# A minibinder against a Rugosimonospora FMN reductase-like protein

The starting design was a helical minibinder of 65 residues, set against the NADPH-dependent FMN reductase-like domain-containing protein from Rugosimonospora. Nothing was measured: the complexes were predicted, and each outcome reflects how a modelled interface scored.

Target sequence: MSGIVVLSGDPHPDSRTARLATGIGTSTAQLIGARPPEVIDLAEYGYRLLVPEAEEVSRAIENVRDADLLVIATPTYNGTFSGVLKVFLDCFPSDGLAGRPALSVVVSATPGRAEVAEGHLHALLAEMGATTPGPGLAVAEDQLVQPDVLITGYLDRVRGALGVPAH

Starting binder: SEEEARRIFRSLTDEEKEEFRKAIEEGEQALRDRVVEILKKKLGKKPDIRLKFLYRQLVKKELGQ

Predicted complex (target, then binder):
Amino acid sequence: MSGIVVLSGDPHPDSRTARLATGIGTSTAQLIGARPPEVIDLAEYGYRLLVPEAEEVSRAIENVRDADLLVIATPTYNGTFSGVLKVFLDCFPSDGLAGRPALSVVVSATPGRAEVAEGHLHALLAEMGATTPGPGLAVAEDQLVQPDVLITGYLDRVRGALGVPAH
Amino acid sequence: SEEEARRIFRSLTDEEKEEFRKAIEEGEQALRDRVVEILKKKLGKKPDIRLKFLYRQLVKKELGQ
Repeated sequence: MSGIVVLSGDPHPDSRTARLATGIGTSTAQLIGARPPEVIDLAEYGYRLLVPEAEEVSRAIENVRDADLLVIATPTYNGTFSGVLKVFLDCFPSDGLAGRPALSVVVSATPGRAEVAEGHLHALLAEMGATTPGPGLAVAEDQLVQPDVLITGYLDRVRGALGVPAH
Repeated sequence: SEEEARRIFRSLTDEEKEEFRKAIEEGEQALRDRVVEILKKKLGKKPDIRLKFLYRQLVKKELGQ
């Protein structure tokens, strides 16, 4: 079933990055009247990400490609998105996200590092054909102590693209 | 808004309704494409994500089966 899909590229299961993305997806679902998001935590797949024909990997790809809105999240490694996320996205065909609206979420040690890596993720998703209905979220790890404030502020910035009135 | 979605639905011609019924049979992506096409036509502009989602659910409810 279509709807909001949250994809976490954090190699650690149930990471704070995954929880932030899930919160954004859940709050967005509430705002637009969609069912709760489907959450794909790539940390749970392990080596199976190298075998794209594996049933659970194939199903995850199908769910991402069928989404009405994607929330794609990653921490930073070596200045960019995670290798785990890249391995998964490399399983998609050319233009594999064609027409899918996607919100990128990047968490790093500093805001500046998060912004750089968010730019890399944005370019990758655009190369795969995704549309970006608003700016991505680039945040430092210390901002995660108040995730509800962070989520509310972010959704206010993207509200026009979501169709939510400003006031 | 939900009210806007219902207003646009009431404006559909019989031909547009039949096009939606065919798209529902073809699958979710075909329906998404038809929703964007009709909403652009009725609004004169690109629809936002909330309206696209609400309208697709409304069309499935009213014209599905």

From binder helix 3, Gln29 hydrogen-bonded to target Arg100, while Arg32 bonded to target Ser2 and formed salt bridges with Asp66 and Asp68, close to the like-charged Arg100. The binder's loop residue Asp48 lay against target Leu162 and Gly163.

On helix 4, Ile49 packed against target Pro133 and Leu162, Arg50 against target Ile32 and Gly163, and Phe53 against target Ala34. The backbones of Ile49 and Arg50 hydrogen-bonded to those of target Ala161 and Leu162, respectively, and Arg56 paired with target Asp68.

Each mutant was made from, and compared with, the template, meaning the best binder so far.

## 1. Glu28Leu/Asp48Ser

Glu28Leu/Asp48Ser scored below the template, with no dependable placement on the target. Glu28 had only grazed target Ser2 and Asp66, whereas Asp48 had rested on target Leu162 and Gly163. Either acid's removal could have been responsible.

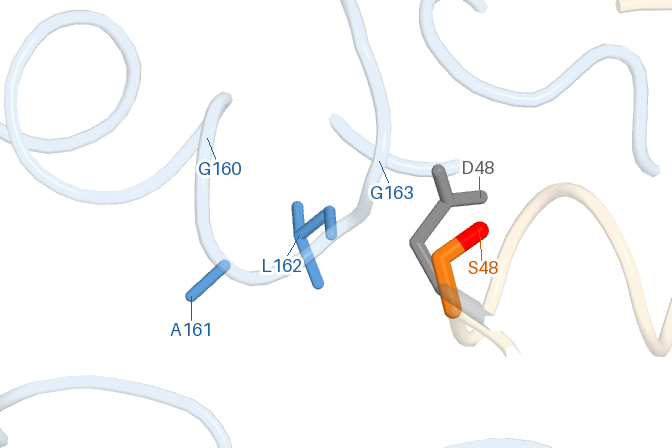
Asp48Ser near target Ala161, Leu162 and Gly163, with the old side chain gray, the new one orange and target residues blue. Here and below, any dashes link polar atoms that lie close in one sampled model; only those that persist from model to model count as bonds in the text.

## 2. Gln29Arg/Arg50Gln/Phe53Tyr

Gln29Arg/Arg50Gln/Phe53Tyr scored above the starting design and became the template. Arg29 traded the hydrogen bond to target Arg100 for a salt bridge with Glu62, despite nearby Arg65. Gln50 kept the backbone bond to target Leu162, added a hydrogen bond to the backbone of Ile32 and reached Val164. Tyr53 spread across target Gly3, Ala34 and Asp68 and bonded to the Arg35 backbone, plausibly through its new hydroxyl.

These gains apparently outweighed losses that included Arg32's bridge to target Asp68 and Ile49's backbone bond to target Ala161. No one mutation could be credited.

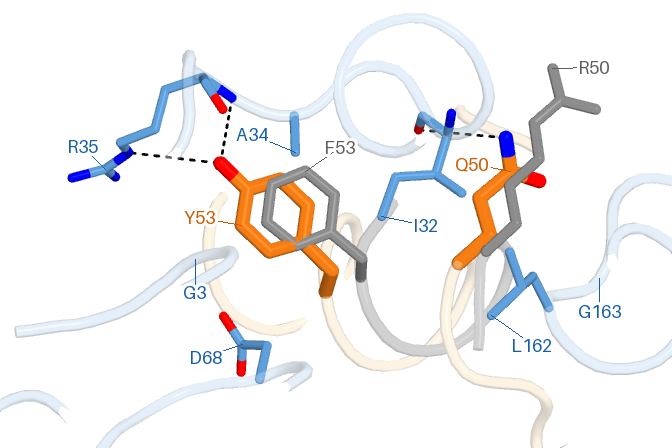
Arg50Gln and Phe53Tyr with target Gly3, Ile32, Ala34, Arg35, Asp68 and Leu162.

## 3. Arg32Phe

Arg32Phe fell far below the template. Arg32 had held target Asp66 through a salt bridge and a backbone hydrogen bond, and phenylalanine could supply neither. That may explain why this mutant found no reliable pose.

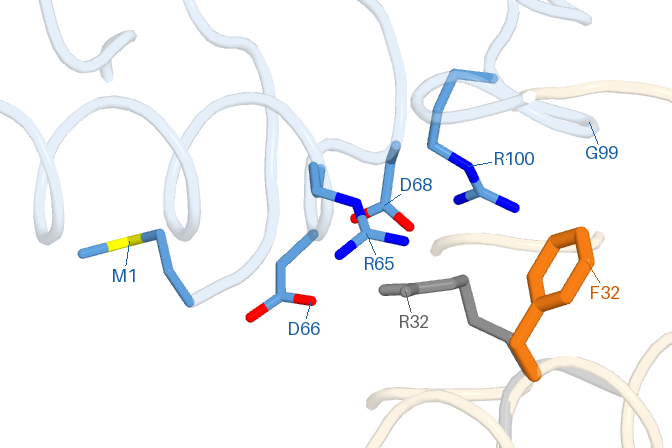
Arg32Phe overlaid on the template's pose, near target Asp66, Gly99 and Arg100.

## 4. Arg32Tyr/Arg56Leu

With Arg32Tyr/Arg56Leu, the score dropped far below the template's and the docking became uncertain. The mutations removed the charges paired with target Asp66 and Asp68, probably leaving that acidic patch poorly complemented.

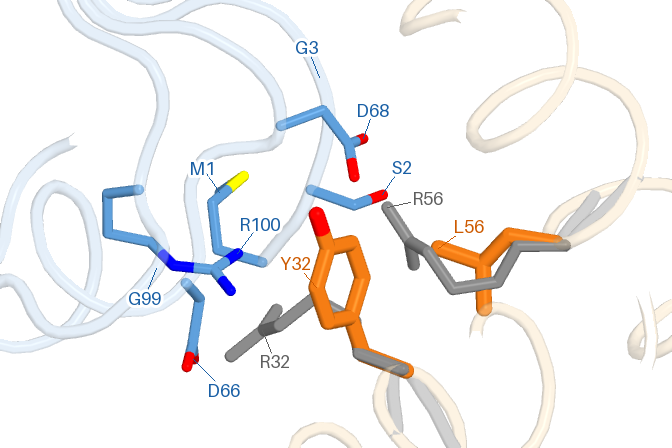
Arg32Tyr and Arg56Leu overlaid on the template's pose, near target Asp66, Asp68 and Arg100.

## 5. Glu28Arg/Asp48Glu/Arg56Asn

Glu28Arg/Asp48Glu/Arg56Asn scored far below the template and could not be placed with confidence. Neutral Asn56 could not replace the salt bridge to target Asp68. The charge reversal beside target Ser2 and the longer acid beside target Gly163 may also have contributed.

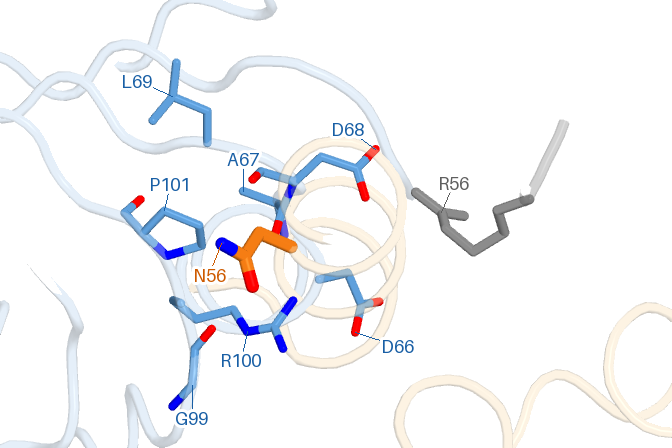
Arg56Asn overlaid on the template's pose, near target Asp66, Asp68 and Leu69.

## 6. Arg32Tyr/Gln50Thr

Arg32Tyr/Gln50Thr also came in far below the template, without a settled pose. Tyrosine gave up the charge facing target Asp66, and threonine was perhaps too short to reproduce Gln50's bond to the target Ile32 backbone.

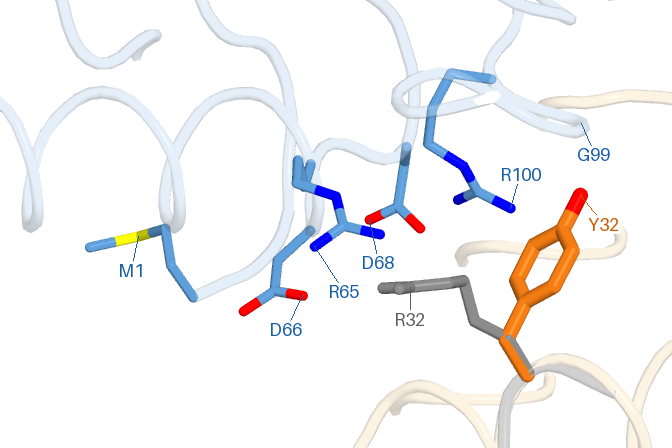
Arg32Tyr overlaid on the template's pose, near target Arg65, Asp66 and Arg100.

## 7. Arg29Tyr/Arg32Asn/Leu54Gly

The Arg29Tyr/Arg32Asn/Leu54Gly mutant scored far below the template, and its placement was unreliable. It lacked the charges that had engaged target Glu62 and Asp66. Leu54 had only brushed target Ile32 and Gly33, but glycine could have weakened helix 4 itself.

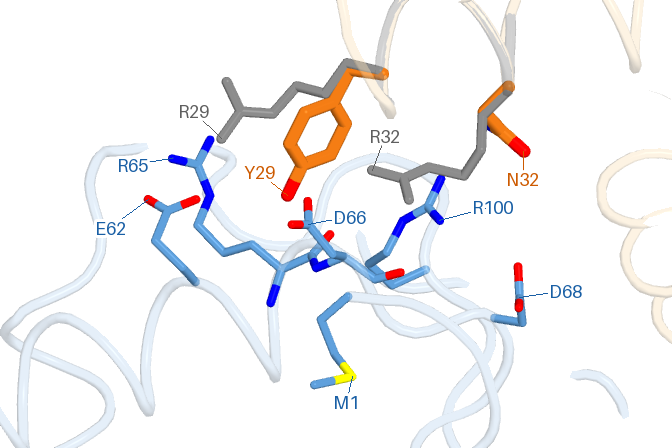
Arg29Tyr and Arg32Asn overlaid on the template's pose, near target Glu62, Arg65 and Asp66.

## 8. Arg32Gln/Asp48Glu/Gln50Trp

Arg32Gln/Asp48Glu/Gln50Trp landed far below the template. The bridge to target Asp66 was no longer possible, and the larger residues at 48 and 50 may have crowded the target's Leu162–Val164 stretch. No trustworthy complex emerged to test either idea.

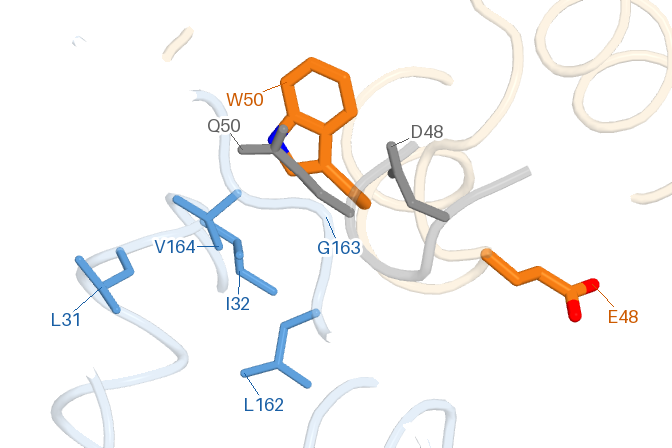
Gln50Trp and Asp48Glu beside target Ile32, Leu162, Gly163 and Val164.

## 9. Arg56Lys

Arg56Lys scored above the template and replaced it. Lysine preserved the salt bridge to target Asp68 and added a hydrogen bond to Ser2, suggesting that its compact charged tip suited this spot. Nearby, binder Glu28 settled against target Ser2 and Asp66, while Arg32 lost its packing and backbone bond with Asp66.

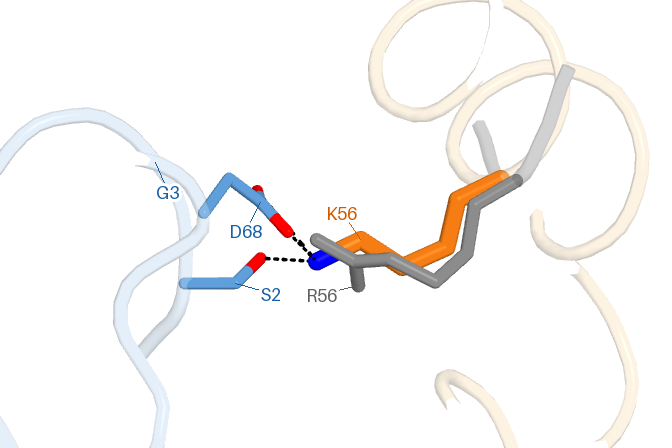
Arg56Lys with target Ser2, Gly3 and Asp68.

## 10. Glu28Thr/Ile49Leu

For Glu28Thr/Ile49Leu the score was far below the template's, and no convincing pose formed. Threonine shortened a side chain that now hydrogen-bonded to target Ser2. Leucine moved the branch point of the residue packed among target Pro101, Pro133 and Leu162, where shape may matter as much as hydrophobicity.

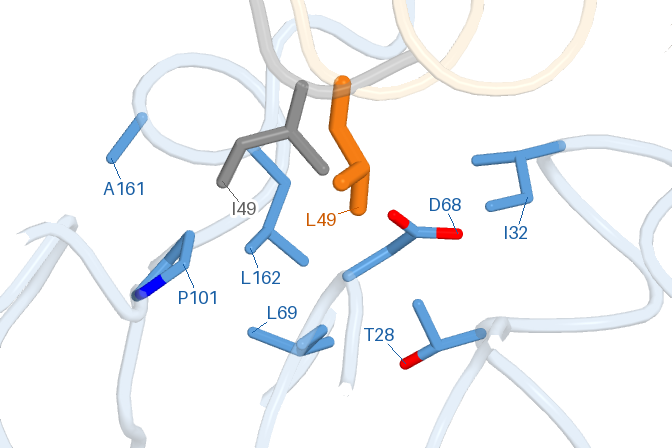
Ile49Leu among target Leu69, Pro101, Ala161 and Leu162.

## 11. Leu54Glu/Gln57Arg

Leu54Glu/Gln57Arg scored far below the template, leaving the binding mode unresolved. Leu54 had barely reached target Ile32 and Gly33, and Gln57 target Ser2 and Arg35, so lost contacts explained little. Repulsion between Arg57 and target Arg35 was one possibility.

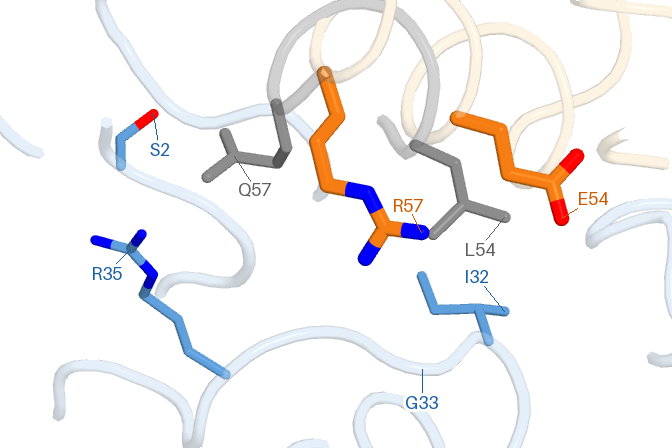
Leu54Glu and Gln57Arg near target Ser2, Ile32, Gly33 and Arg35.

## 12. Arg32Lys/Leu54Tyr

Arg32Lys/Leu54Tyr ended far below the template, with no reliable docking. In this template Arg32 bonded to the backbone of target Arg65 and lay against Arg100. Keeping its charge did not preserve the complex, although the bulkier Tyr54 near target Ile32 could equally have been the cause.

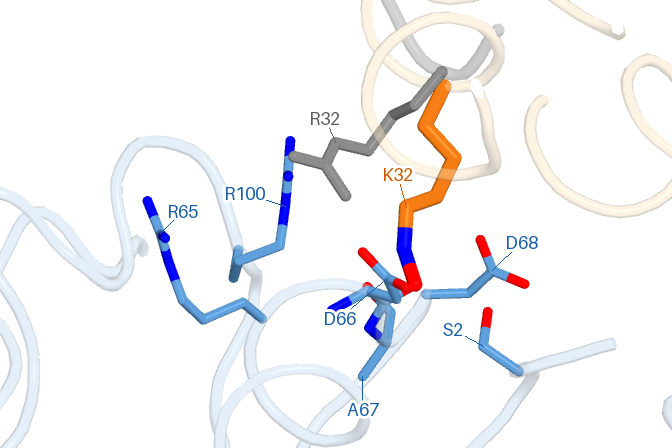
Arg32Lys near target Arg65, Asp66 and Arg100.

## 13. Arg32Phe/Ile49Val

Arg32Phe/Ile49Val scored above the template and was carried forward. Phe32 gave up the bond to the target Arg65 backbone but packed against Gly99 and Arg100, with no like-charge repulsion. Val49, β-branched like isoleucine, kept target Pro101, Pro133 and Leu162 and gained Leu69. Binder Asp48 regained target Leu162, while Glu28 no longer packed against target Ser2.

Arg32Phe alone had scored far below its template in mutant 3. Context therefore mattered: Lys56 may already have loosened the dependence on Arg32, or Val49 may have let the binder seat differently.

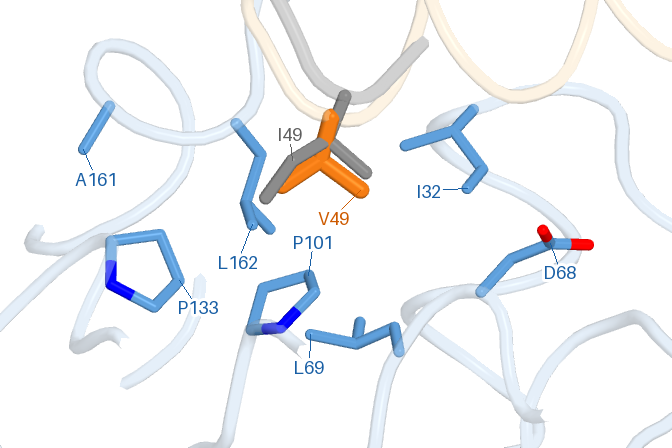
Ile49Val among target Leu69, Pro101, Pro133 and Leu162.

## 14. Arg29Met/Phe32His/Gln57His

Arg29Met/Phe32His/Gln57His sank far below the template and had no dependable pose. Arg29 had by now bridged both target Glu62 and Asp66, which methionine could not do. Histidine also put a more polar ring by target Gly99 and Arg100, while Gln57 had had little contact to lose.

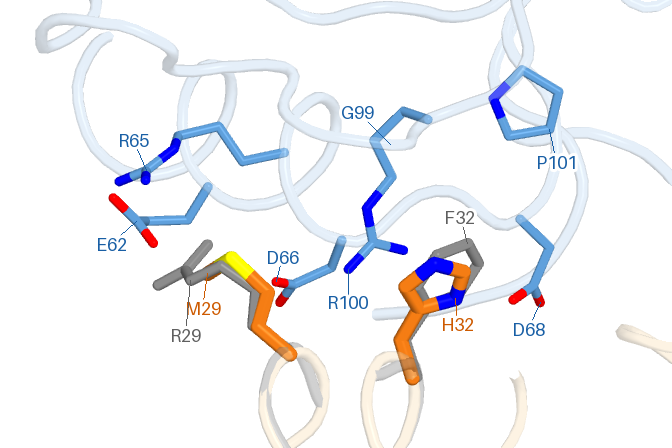
Arg29Met and Phe32His overlaid on the template's pose, near target Glu62, Asp66, Gly99 and Arg100.

## 15. Glu28Tyr/Asp48Val

The score for Glu28Tyr/Asp48Val lay far below the template's, and the placement was doubtful. A bulky ring replaced the acid against target Asp66, and a branched hydrophobe replaced the one against target Leu162 and Gly163. Aspartates just before a helix often cap it, so Val48 might also have unsettled the binder.

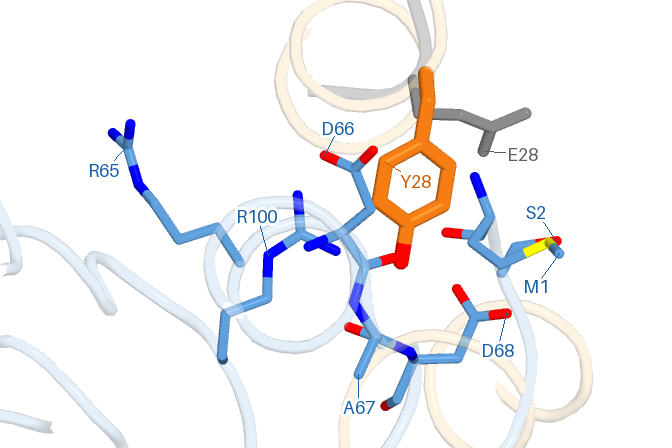
Glu28Tyr overlaid on the template's pose, near target Ser2, Asp66 and Arg100.

## 16. Asp33Ala

Asp33Ala scored below the template. Neither side chain touched the target consistently, yet Phe32 lost target Gly99 and Tyr53 lost its bond to the target Arg35 backbone. The effect seemed indirect, perhaps a small shift in seating.

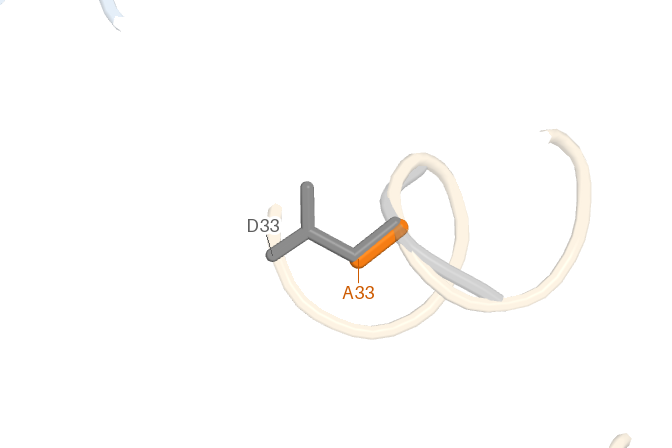
Asp33Ala, with no target residue close enough to be drawn.

## 17. Lys52Gln/Tyr55Phe

Lys52Gln/Tyr55Phe scored about level with the template, which was retained. Only Lys52's faint touch on target Pro101 disappeared, and position 55 made no lasting contact in either form, consistent with both lying outside the main interface.

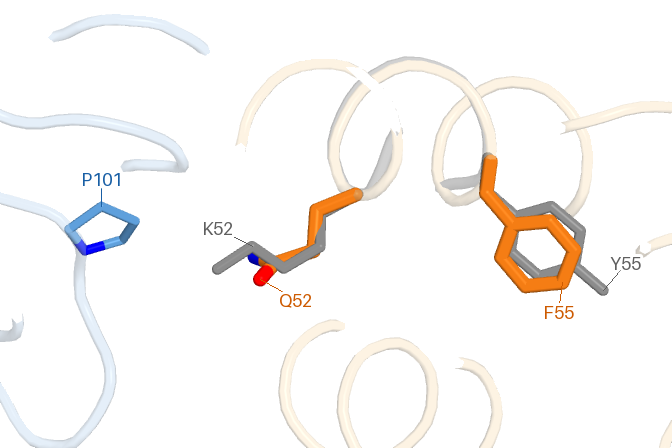
Lys52Gln and Tyr55Phe with target Pro101.

## 18. Arg10Glu

Arg10Glu scored far below the template, and confidence in the pose was lost. Arg10, on helix 1, had no stable contact with the target, so the interface offered no explanation. Reversing its charge might have disturbed the binder's fold or overall electrostatics.

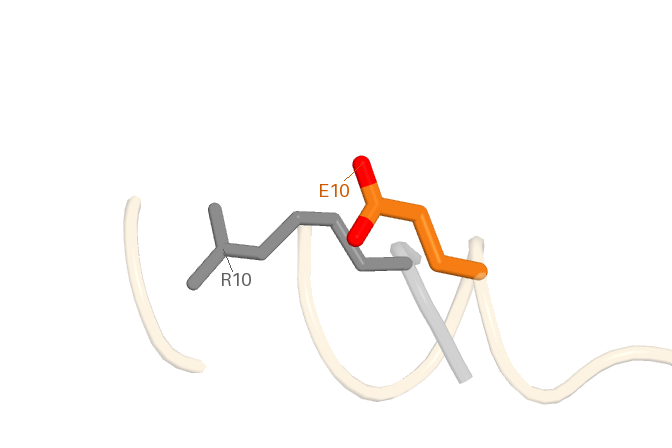
Arg10Glu, with no target residue near enough to appear.

## 19. Tyr53Leu

Tyr53Leu came out far below the template. Leucine still touched target Ala34 and Asp68 but lost Gly3 and the hydrogen bond to the Arg35 backbone, and Gln50 slipped off target Val164. The site appeared to favor tyrosine's reach and hydroxyl over hydrophobic packing alone.

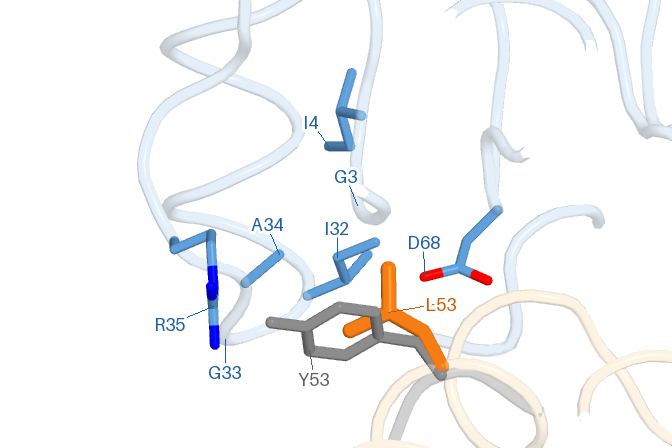
Tyr53Leu with target Gly3, Ala34, Arg35 and Asp68.

## The final design and what the target favors

Mutant 13 was the best overall, scoring far above the starting design with a confidently predicted interface. It carried Gln29Arg/Arg32Phe/Ile49Val/Arg50Gln/Phe53Tyr/Arg56Lys.

Final binder: SEEEARRIFRSLTDEEKEEFRKAIEEGERALFDRVVEILKKKLGKKPDVQLKYLYKQLVKKELGQ

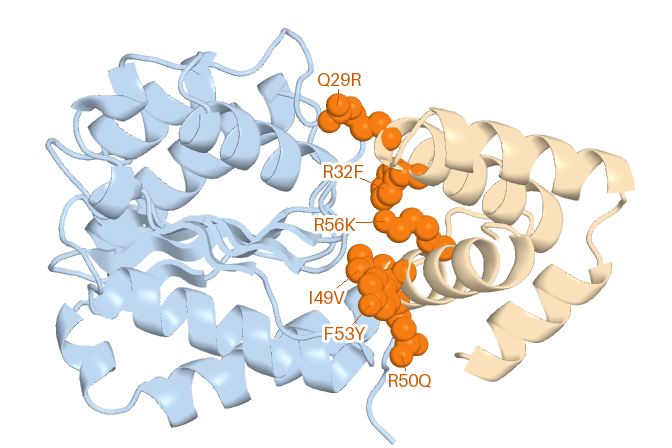
The final complex, with the target pale blue, the binder pale orange and side chains that differ from the start as orange spheres.

The predictions favored positive charges facing the target's acidic patch: Arg29 for Glu62 and Asp66, and Lys56 for Asp68. Phe32 suited target Gly99 and Arg100, but only in a design that also had Val49 and Lys56.

On helix 4, they favored a compact, β-branched hydrophobe at 49 against target Leu69, Pro101, Pro133 and Leu162. Polar groups able to reach the target backbone completed the interface, with Gln50 bonding to Ile32 and Tyr53 to Arg35.

The models argued against leucine at 53, alanine at 33 and glutamate at 10, even though the last two lay off the interface. Mutants that neutralized Arg29 or position 56, or replaced Glu28, Asp48 or Leu54, also scored lower, though always with other mutations present. Only the conservative pair at 52 and 55 made no appreciable difference.